Antibody changes at a helical face of a SiaC family protein

A phenylalanine sits in a helix crowded with acidic residues, with nonpolar side chains on a neighbouring helix and tyrosines in the loops beyond. This is our site on the target, a SiaC family regulatory phosphoprotein domain-containing protein from Burkholderiaceae.

The target sequence is MPTTLSFSDTALPALELAAQQATPSVKLDPTAGRVTLRGESYPENSPEFYRPIIDWVRHYLARQTSPLHIELELSYVNTGSIKCLMDLFDECEAAHQRGQAVSVAWRHHADNPRVREAAEEFRDELSLPFEISADAD

The starting antibody Fv is VH: DVKLVESGGGLVKPGGSLKLSCAASGFTFSSYNMSWVRQTPEKRLEWVAIIYYRDGSTYYSDSVKGRFTISRDNAKNTLYLQMSSLKSEDTAMYYCTRELIIDLVTTGIDYWGQGTSVTVSS VL: DIQMTQSPASLSASVGETVTITCRASGNVKFALAWYQQKQGKSPQLLVYNANNLADGVPSRFSGSGSGTQYSLKINSLQPEDFGSYYCQHIVTYPLTFGGGTKLEIK

A model of the two together, with the target as the first chain:
Amino acid sequence: MPTTLSFSDTALPALELAAQQATPSVKLDPTAGRVTLRGESYPENSPEFYRPIIDWVRHYLARQTSPLHIELELSYVNTGSIKCLMDLFDECEAAHQRGQAVSVAWRHHADNPRVREAAEEFRDELSLPFEISADAD
Amino acid sequence: DVKLVESGGGLVKPGGSLKLSCAASGFTFSSYNMSWVRQTPEKRLEWVAIIYYRDGSTYYSDSVKGRFTISRDNAKNTLYLQMSSLKSEDTAMYYCTRELIIDLVTTGIDYWGQGTSVTVSS
Amino acid sequence: DIQMTQSPASLSASVGETVTITCRASGNVKFALAWYQQKQGKSPQLLVYNANNLADGVPSRFSGSGSGTQYSLKINSLQPEDFGSYYCQHIVTYPLTFGGGTKLEIK
């Protein structure tokens, strides 16, 4: 159940959403400067699910000079989710190019290397720190 | 035009070995993951192996793991399948295949070669 | 491993009829499903990817649908060139297994 997040000129909100069958859990932590996605991502409407996350990141990067860390534990992603992650990482890369500390860590299951391949393609296209690691299980 | 041409099939006795080749043209071979898929005499399709372009990682079906080795030579635009310890159930038409990539995600197989026939018989 | 069960195994139909071929998975394949057509004596060719997207050059009389564990290929207004064999395949996790095939014969 992703919802549209609205932002104002006031403090950026924290958010925590539980995982569902087709969508990962989401944690947006403005104090720690951390975005965490865990689970599988194949929503029927990927832009609708990801829009509040991308908007949150955009506002964080526009208003904060503190570091941002994106943590992904995505075991499956569909093509729509990949396109939304491209948009998210483009925001992060632009901020990195302006000198802001932005980093990504992507953890994947070793038994499905197709997610690893997608993560590696992202890392090759980006200059920000981007770590990829495998879970043994 | 994308073209995949397999060769190296033939008749072989159980326990024998055979090396298949696939000559690729019409695309940037070194930028694609490549696979082998086989079709049994009963017309079933079985995925066999894949090799990743980026790091050369390989994955195999359980039925061939430890007996078959997929490899590639990017300078020659050629994919290989070394088959060892062949069994009668390995009898099939072997297809060289290219993965379809949509937005960085594999979604199927967009090109198949014509196949090369392997018969394992006493 | 995810197993794909395809039905019917064979089907006879007349030109102009509409047919539906079904593929059932033993686990959720998350729309990551492809359909292939194999004409006699030829290699398979991609028809549908991501459950419902037509590959380039595929006539609009073909359509894919489904979700979760059950998917279908529908062929409207059959043409003589449509007879042959049809296979589904999931692209979720290794091994990337195929359905057993459906042979479509002209009546």

Every structure and binding effect here is computed, and none is measured. H: and L: mark the antibody's heavy and light chains, numbered sequentially along each; residues without a prefix belong to the target. Each mutant is built on and compared with the template, the best design so far.

Can you tell me how binding shifts, if at all, with H:D103I/H:T106D? It is predicted to stay about level, so we keep the template. In CDR-H3, H:Ile103 rests against Ile82, Lys83 and Met86, where the aspartate made little contact. H:Asp106 gains a backbone hydrogen bond to Arg114 but brings negative charge near Glu117. Gain and cost may cancel.

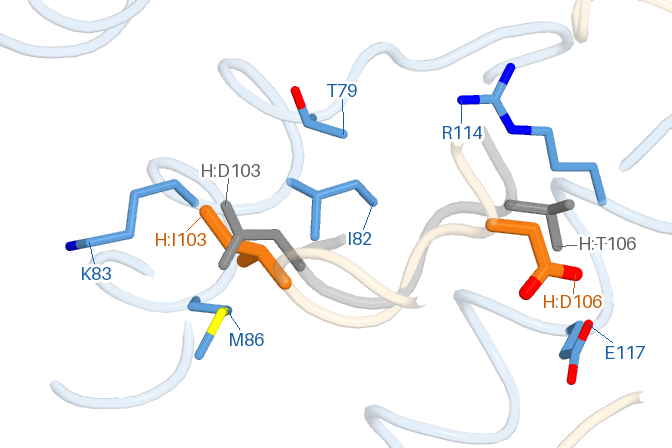
H:D103I/H:T106D near Ile82, Lys83, Met86, Arg114 and Glu117, with old side chains gray, new ones orange and target residues blue. Throughout, dashed lines are the polar contacts of just the one model drawn; the description keeps to bonds found in a majority of the models.

Does H:I50G/L:N28S improve binding, or is it a liability? It's a predicted liability. In CDR-L1, serine gives up the hydrogen bond from L:Asn28 to Tyr42, perhaps for lack of reach. Neither residue at H:50 steadily touches the target, though glycine could loosen the antibody's own packing.

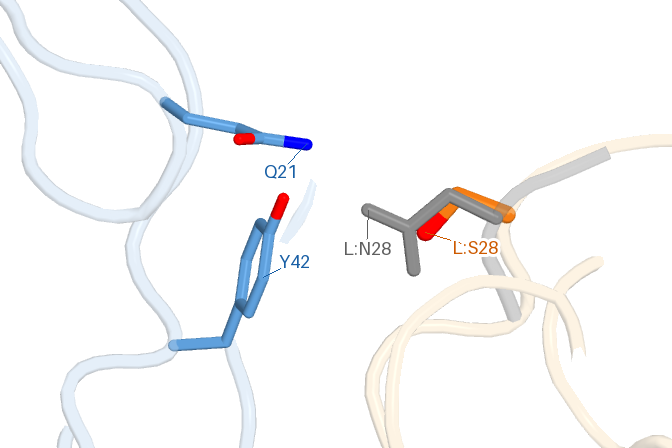
L:N28S beside Gln21 and Tyr42.

Any binding benefit from L:F31L/L:Y94H? None; predicted binding falls. L:Phe31 lies against Tyr42, and leucine loses that aromatic contact. In CDR-L3, histidine keeps the tyrosine's contact with Pro113 but not with Arg114. We cannot separate the two losses.

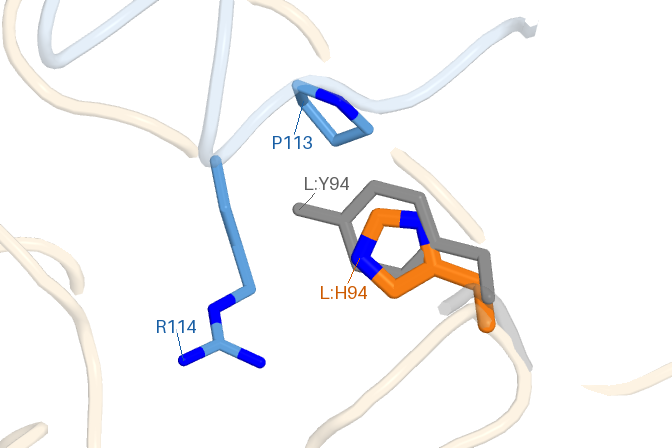
L:Y94H beside Pro113 and Arg114.

Which way does binding move with H:Y53K/H:D103L/H:L104R? Upward, the prediction says, and this becomes the template. In CDR-H2, H:Lys53 replaces a hydrogen bond to Glu121 with salt bridges to Glu117 and Glu121. H:Leu103 settles against Thr79 and Lys83. H:Arg104 keeps the leucine's contacts with Ile82, Met86, Glu121 and Phe122 while reaching Glu125 with its charge. Long basic side chains plausibly suit this acidic helix, though the three changes share the credit.

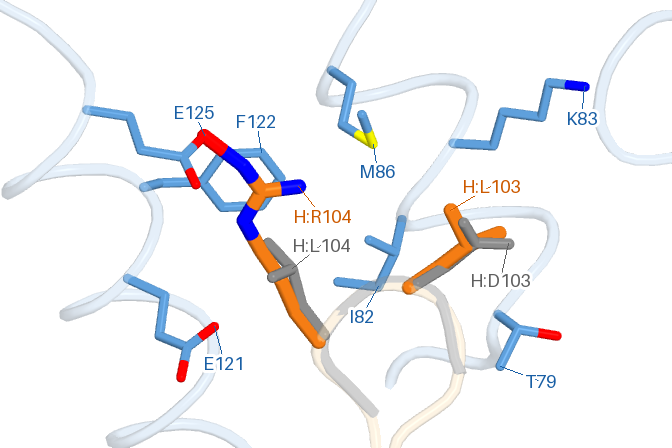
H:L104R and H:D103L among Thr79, Ile82, Lys83, Met86, Glu121, Phe122 and Glu125.

Is H:K53S/L:N28R/L:N50S an improvement or a liability? A large liability, by prediction. The changes remove the lysine that pairs with Glu117 and Glu121, and the asparagines that hydrogen-bond to Tyr42 and Thr79. The mutant finds no reliable binding arrangement, so we cannot say what the replacements do.

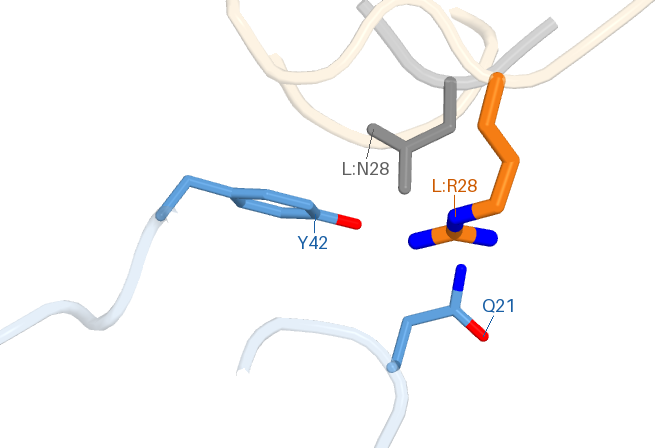
L:N28R with Gln21 and Tyr42.

Is anything gained from H:R54L/H:E99T/H:L103F? No, binding is expected to weaken. H:Leu54 touches Glu120 and Glu121 but cannot make the arginine's salt bridges to Glu120 and Asp124, a likely cost. H:Phe103 adds contact with Ile82, while neither residue at H:99 engages the target steadily.

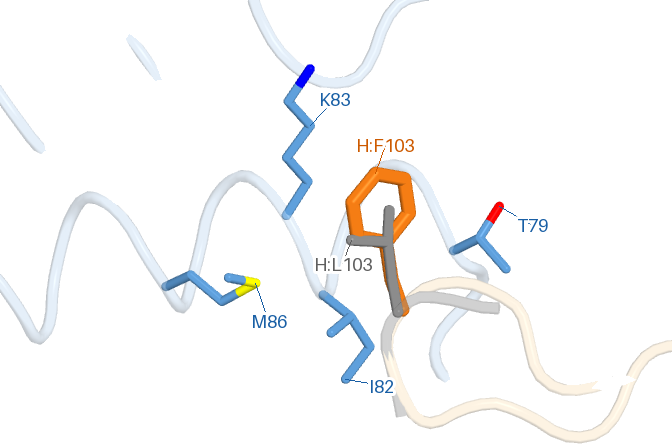
H:L103F against Thr79, Ile82, Lys83 and Met86.

How does binding respond to H:K53Y/H:D55G/H:R104F? It shifts downward in the model. H:Tyr53 offers Glu121 only a hydrogen bond, and H:Gly55 abandons the aspartate's salt bridge to Arg116. H:Phe104 fits against Met86, Ala118 and Phe122 but cannot pair with Glu125. Apparently the aromatic packing does not repay the lost charge pairs.

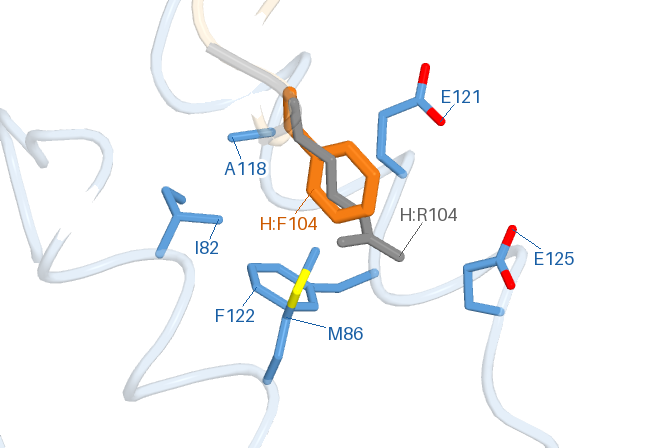
H:R104F among Met86, Ala118, Glu121, Phe122 and Glu125.

Does H:N33H/H:V105L help binding or hurt it? It improves predicted binding, and we carry both changes forward. In CDR-H1, histidine leans on Glu117 where asparagine made a hydrogen bond. H:Leu105 keeps the valine's contacts with Thr79 and Ile82 and extends to Val77, Asn78 and Arg114, suggesting that it fills this space more fully.

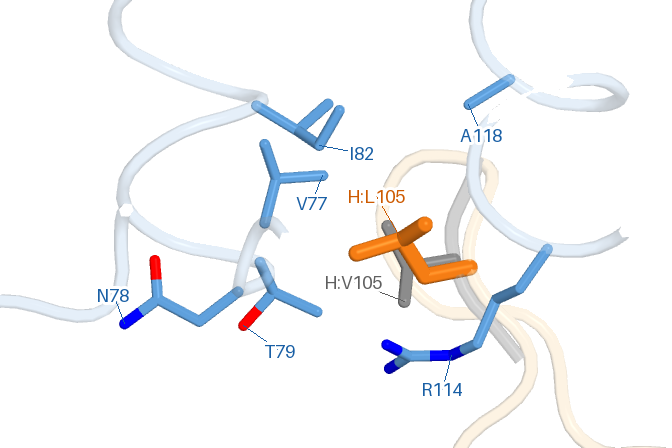
H:V105L among Val77, Asn78, Thr79, Ile82 and Arg114.

Any benefit from H:R104L/H:L105V/H:T106S? None; it's a computed liability. H:Leu104 still lies against Met86 and Phe122, but the arginine's salt bridges, to Glu121 and Glu125 in this template, disappear. H:Val105 retreats to Thr79 and Ile82. H:Ser106 preserves the backbone hydrogen bond to Arg114, so the other two changes are the likelier causes.

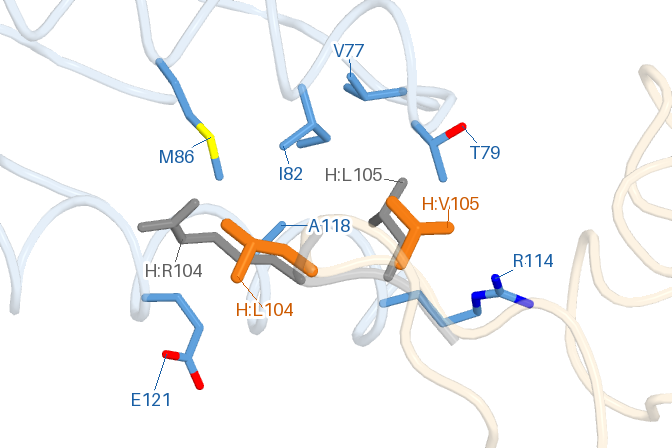
H:R104L/H:L105V near Val77, Thr79, Ile82, Met86, Arg114 and Glu121.

What shift, if any, comes with H:R104K/L:Y94L? Predicted binding rises, making this the template. H:Lys104 keeps the Glu125 salt bridge and the packing with Ala118, Glu121 and Phe122, but loses Met86 and the charge pair with Glu121. L:Leu94 touches Pro113, as tyrosine did. These contacts do not explain the gain.

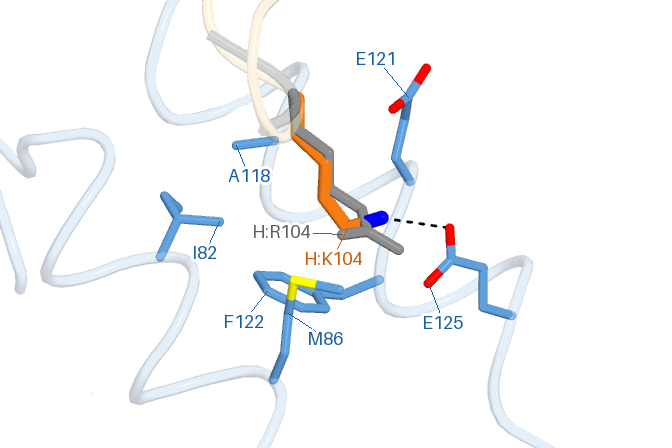
H:R104K among Met86, Ala118, Glu121, Phe122 and Glu125.

Does H:R54K/L:K30D improve binding, or set it back? It sets predicted binding far back. H:Lys54 holds Asp124 but lets go of Glu120. L:Lys30 pairs with Glu40 and lies along Tyr42 and Tyr76; aspartate trades all that for a hydrogen bond to Asn78. A short acid seems poorly suited there, although either change may contribute.

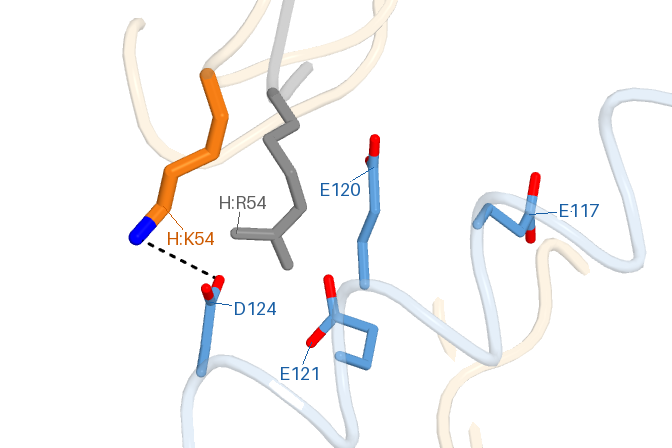
H:R54K facing Glu117, Glu120, Glu121 and Asp124.

Does binding profit from H:Y59M/L:V92I? No, it is modelled as weaker. H:Tyr59 covers Pro113 and hydrogen-bonds to Arg116, whereas methionine, lacking both ring and hydroxyl, only grazes the proline. L:Ile92 meets Tyr76 as valine does, so suspicion falls mainly on the lost tyrosine.

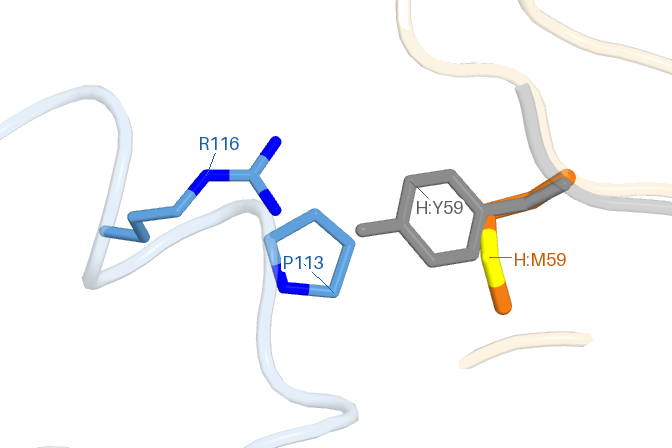
H:Y59M beside Pro113 and Arg116.

Can you say whether binding shifts with L:N28D/L:L94H? It is predicted to hardly move, and the template stays. L:Asp28 keeps the hydrogen bond to Tyr42 and adds one to Gln21, while L:His94 takes over the Pro113 contact. Both positions seem to allow some variety when their contacts survive.

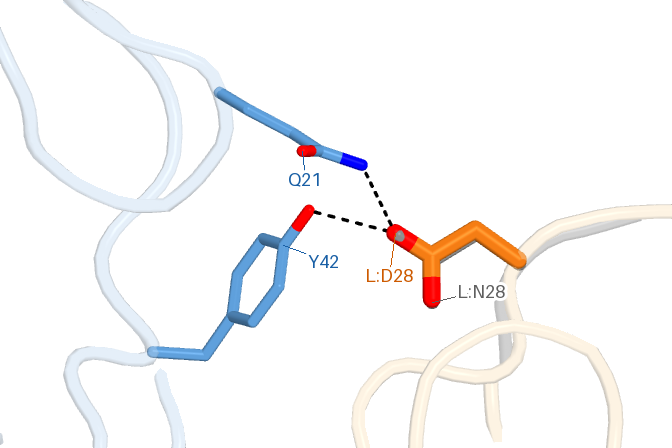
L:N28D beside Gln21 and Tyr42.

Is H:L103I/L:K30N an asset or a liability? A large predicted liability. H:Ile103 keeps Ile82 and exchanges Thr79 for Lys83, and the hydrogen bond from L:Asn50 to Thr79 disappears. L:Asn30 still touches Tyr42 but loses Glu40 and Tyr76. Both mutants that replace L:Lys30 fall steeply, which suggests its length and charge matter, though neither changes it alone.

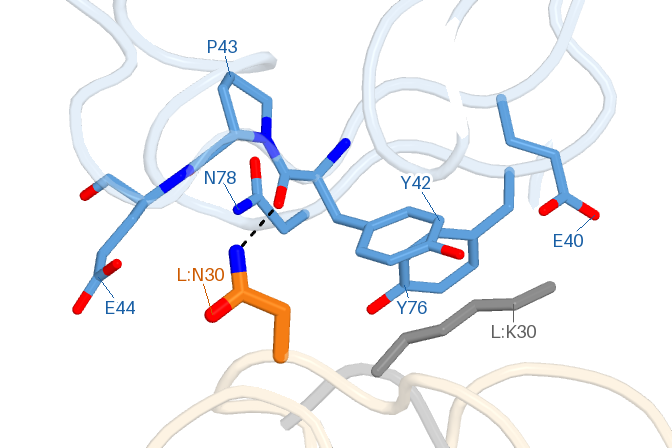
L:K30N among Glu40, Tyr42, Tyr76 and Asn78.

Any binding benefit from H:D55N/H:L105V? None; expect weaker binding. Asparagine removes a negative charge near Glu117 and Glu120, but also the salt bridge to Arg116. H:Val105 keeps Ile82 and Arg114 while losing Val77, Asn78 and Thr79. Any relief of repulsion appears too small to cover these losses.

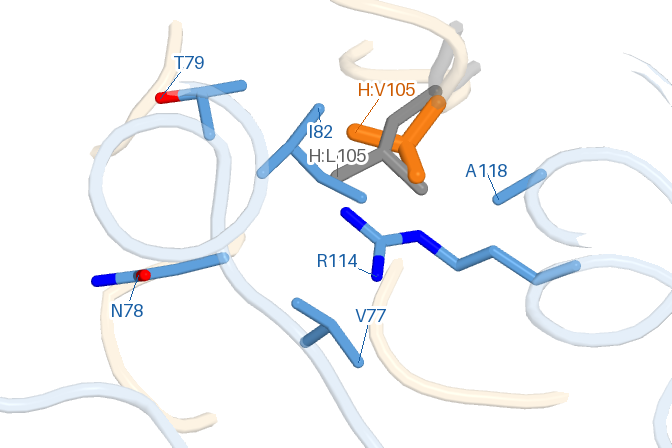
H:L105V among Val77, Asn78, Thr79, Ile82 and Arg114.

The best design overall carries H:N33H/H:Y53K/H:D103L/H:L104K/H:V105L/L:Y94L. It is predicted to bind far better than the starting antibody, with a confidently modelled interface.

Its sequence is VH: DVKLVESGGGLVKPGGSLKLSCAASGFTFSSYHMSWVRQTPEKRLEWVAIIYKRDGSTYYSDSVKGRFTISRDNAKNTLYLQMSSLKSEDTAMYYCTRELIILKLTTGIDYWGQGTSVTVSS VL: DIQMTQSPASLSASVGETVTITCRASGNVKFALAWYQQKQGKSPQLLVYNANNLADGVPSRFSGSGSGTQYSLKINSLQPEDFGSYYCQHIVTLPLTFGGGTKLEIK

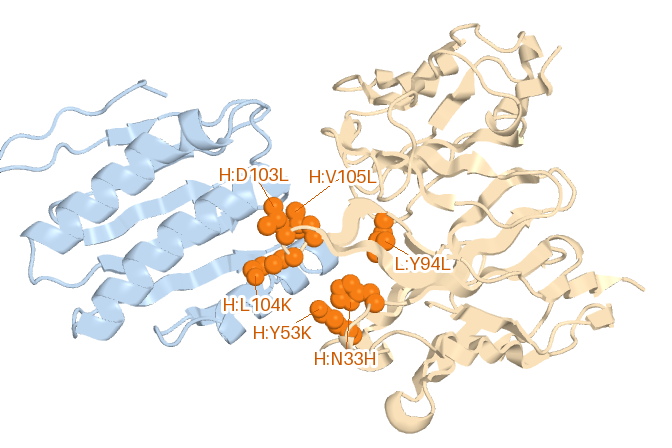
The whole final complex, with the target pale blue, the binder pale orange and side chains that differ from the start as orange spheres.

So what does this target want? Bearing in mind that no change is tested alone, the predictions favor positive charge along the acidic helix: H:Lys53 for Glu121, H:Arg54 for Glu120 and Asp124, and H:Lys104, which passes Phe122 to reach Glu125. They favor leucines at H:103 and H:105 against Thr79 and Ile82, with H:Asp55 pairing with Arg116 and H:Tyr59 spanning Arg116 and Pro113. At the loops, they favor L:Lys30 for Glu40 and the tyrosines, with an aromatic ring at L:31 and asparagine or aspartate at L:28 for Tyr42.

They argue against shortening, neutralizing or reversing L:Lys30, against trading salt bridges for nonpolar bulk at H:54 or H:104, and against removing the acid at H:55 or shrinking H:105 to valine.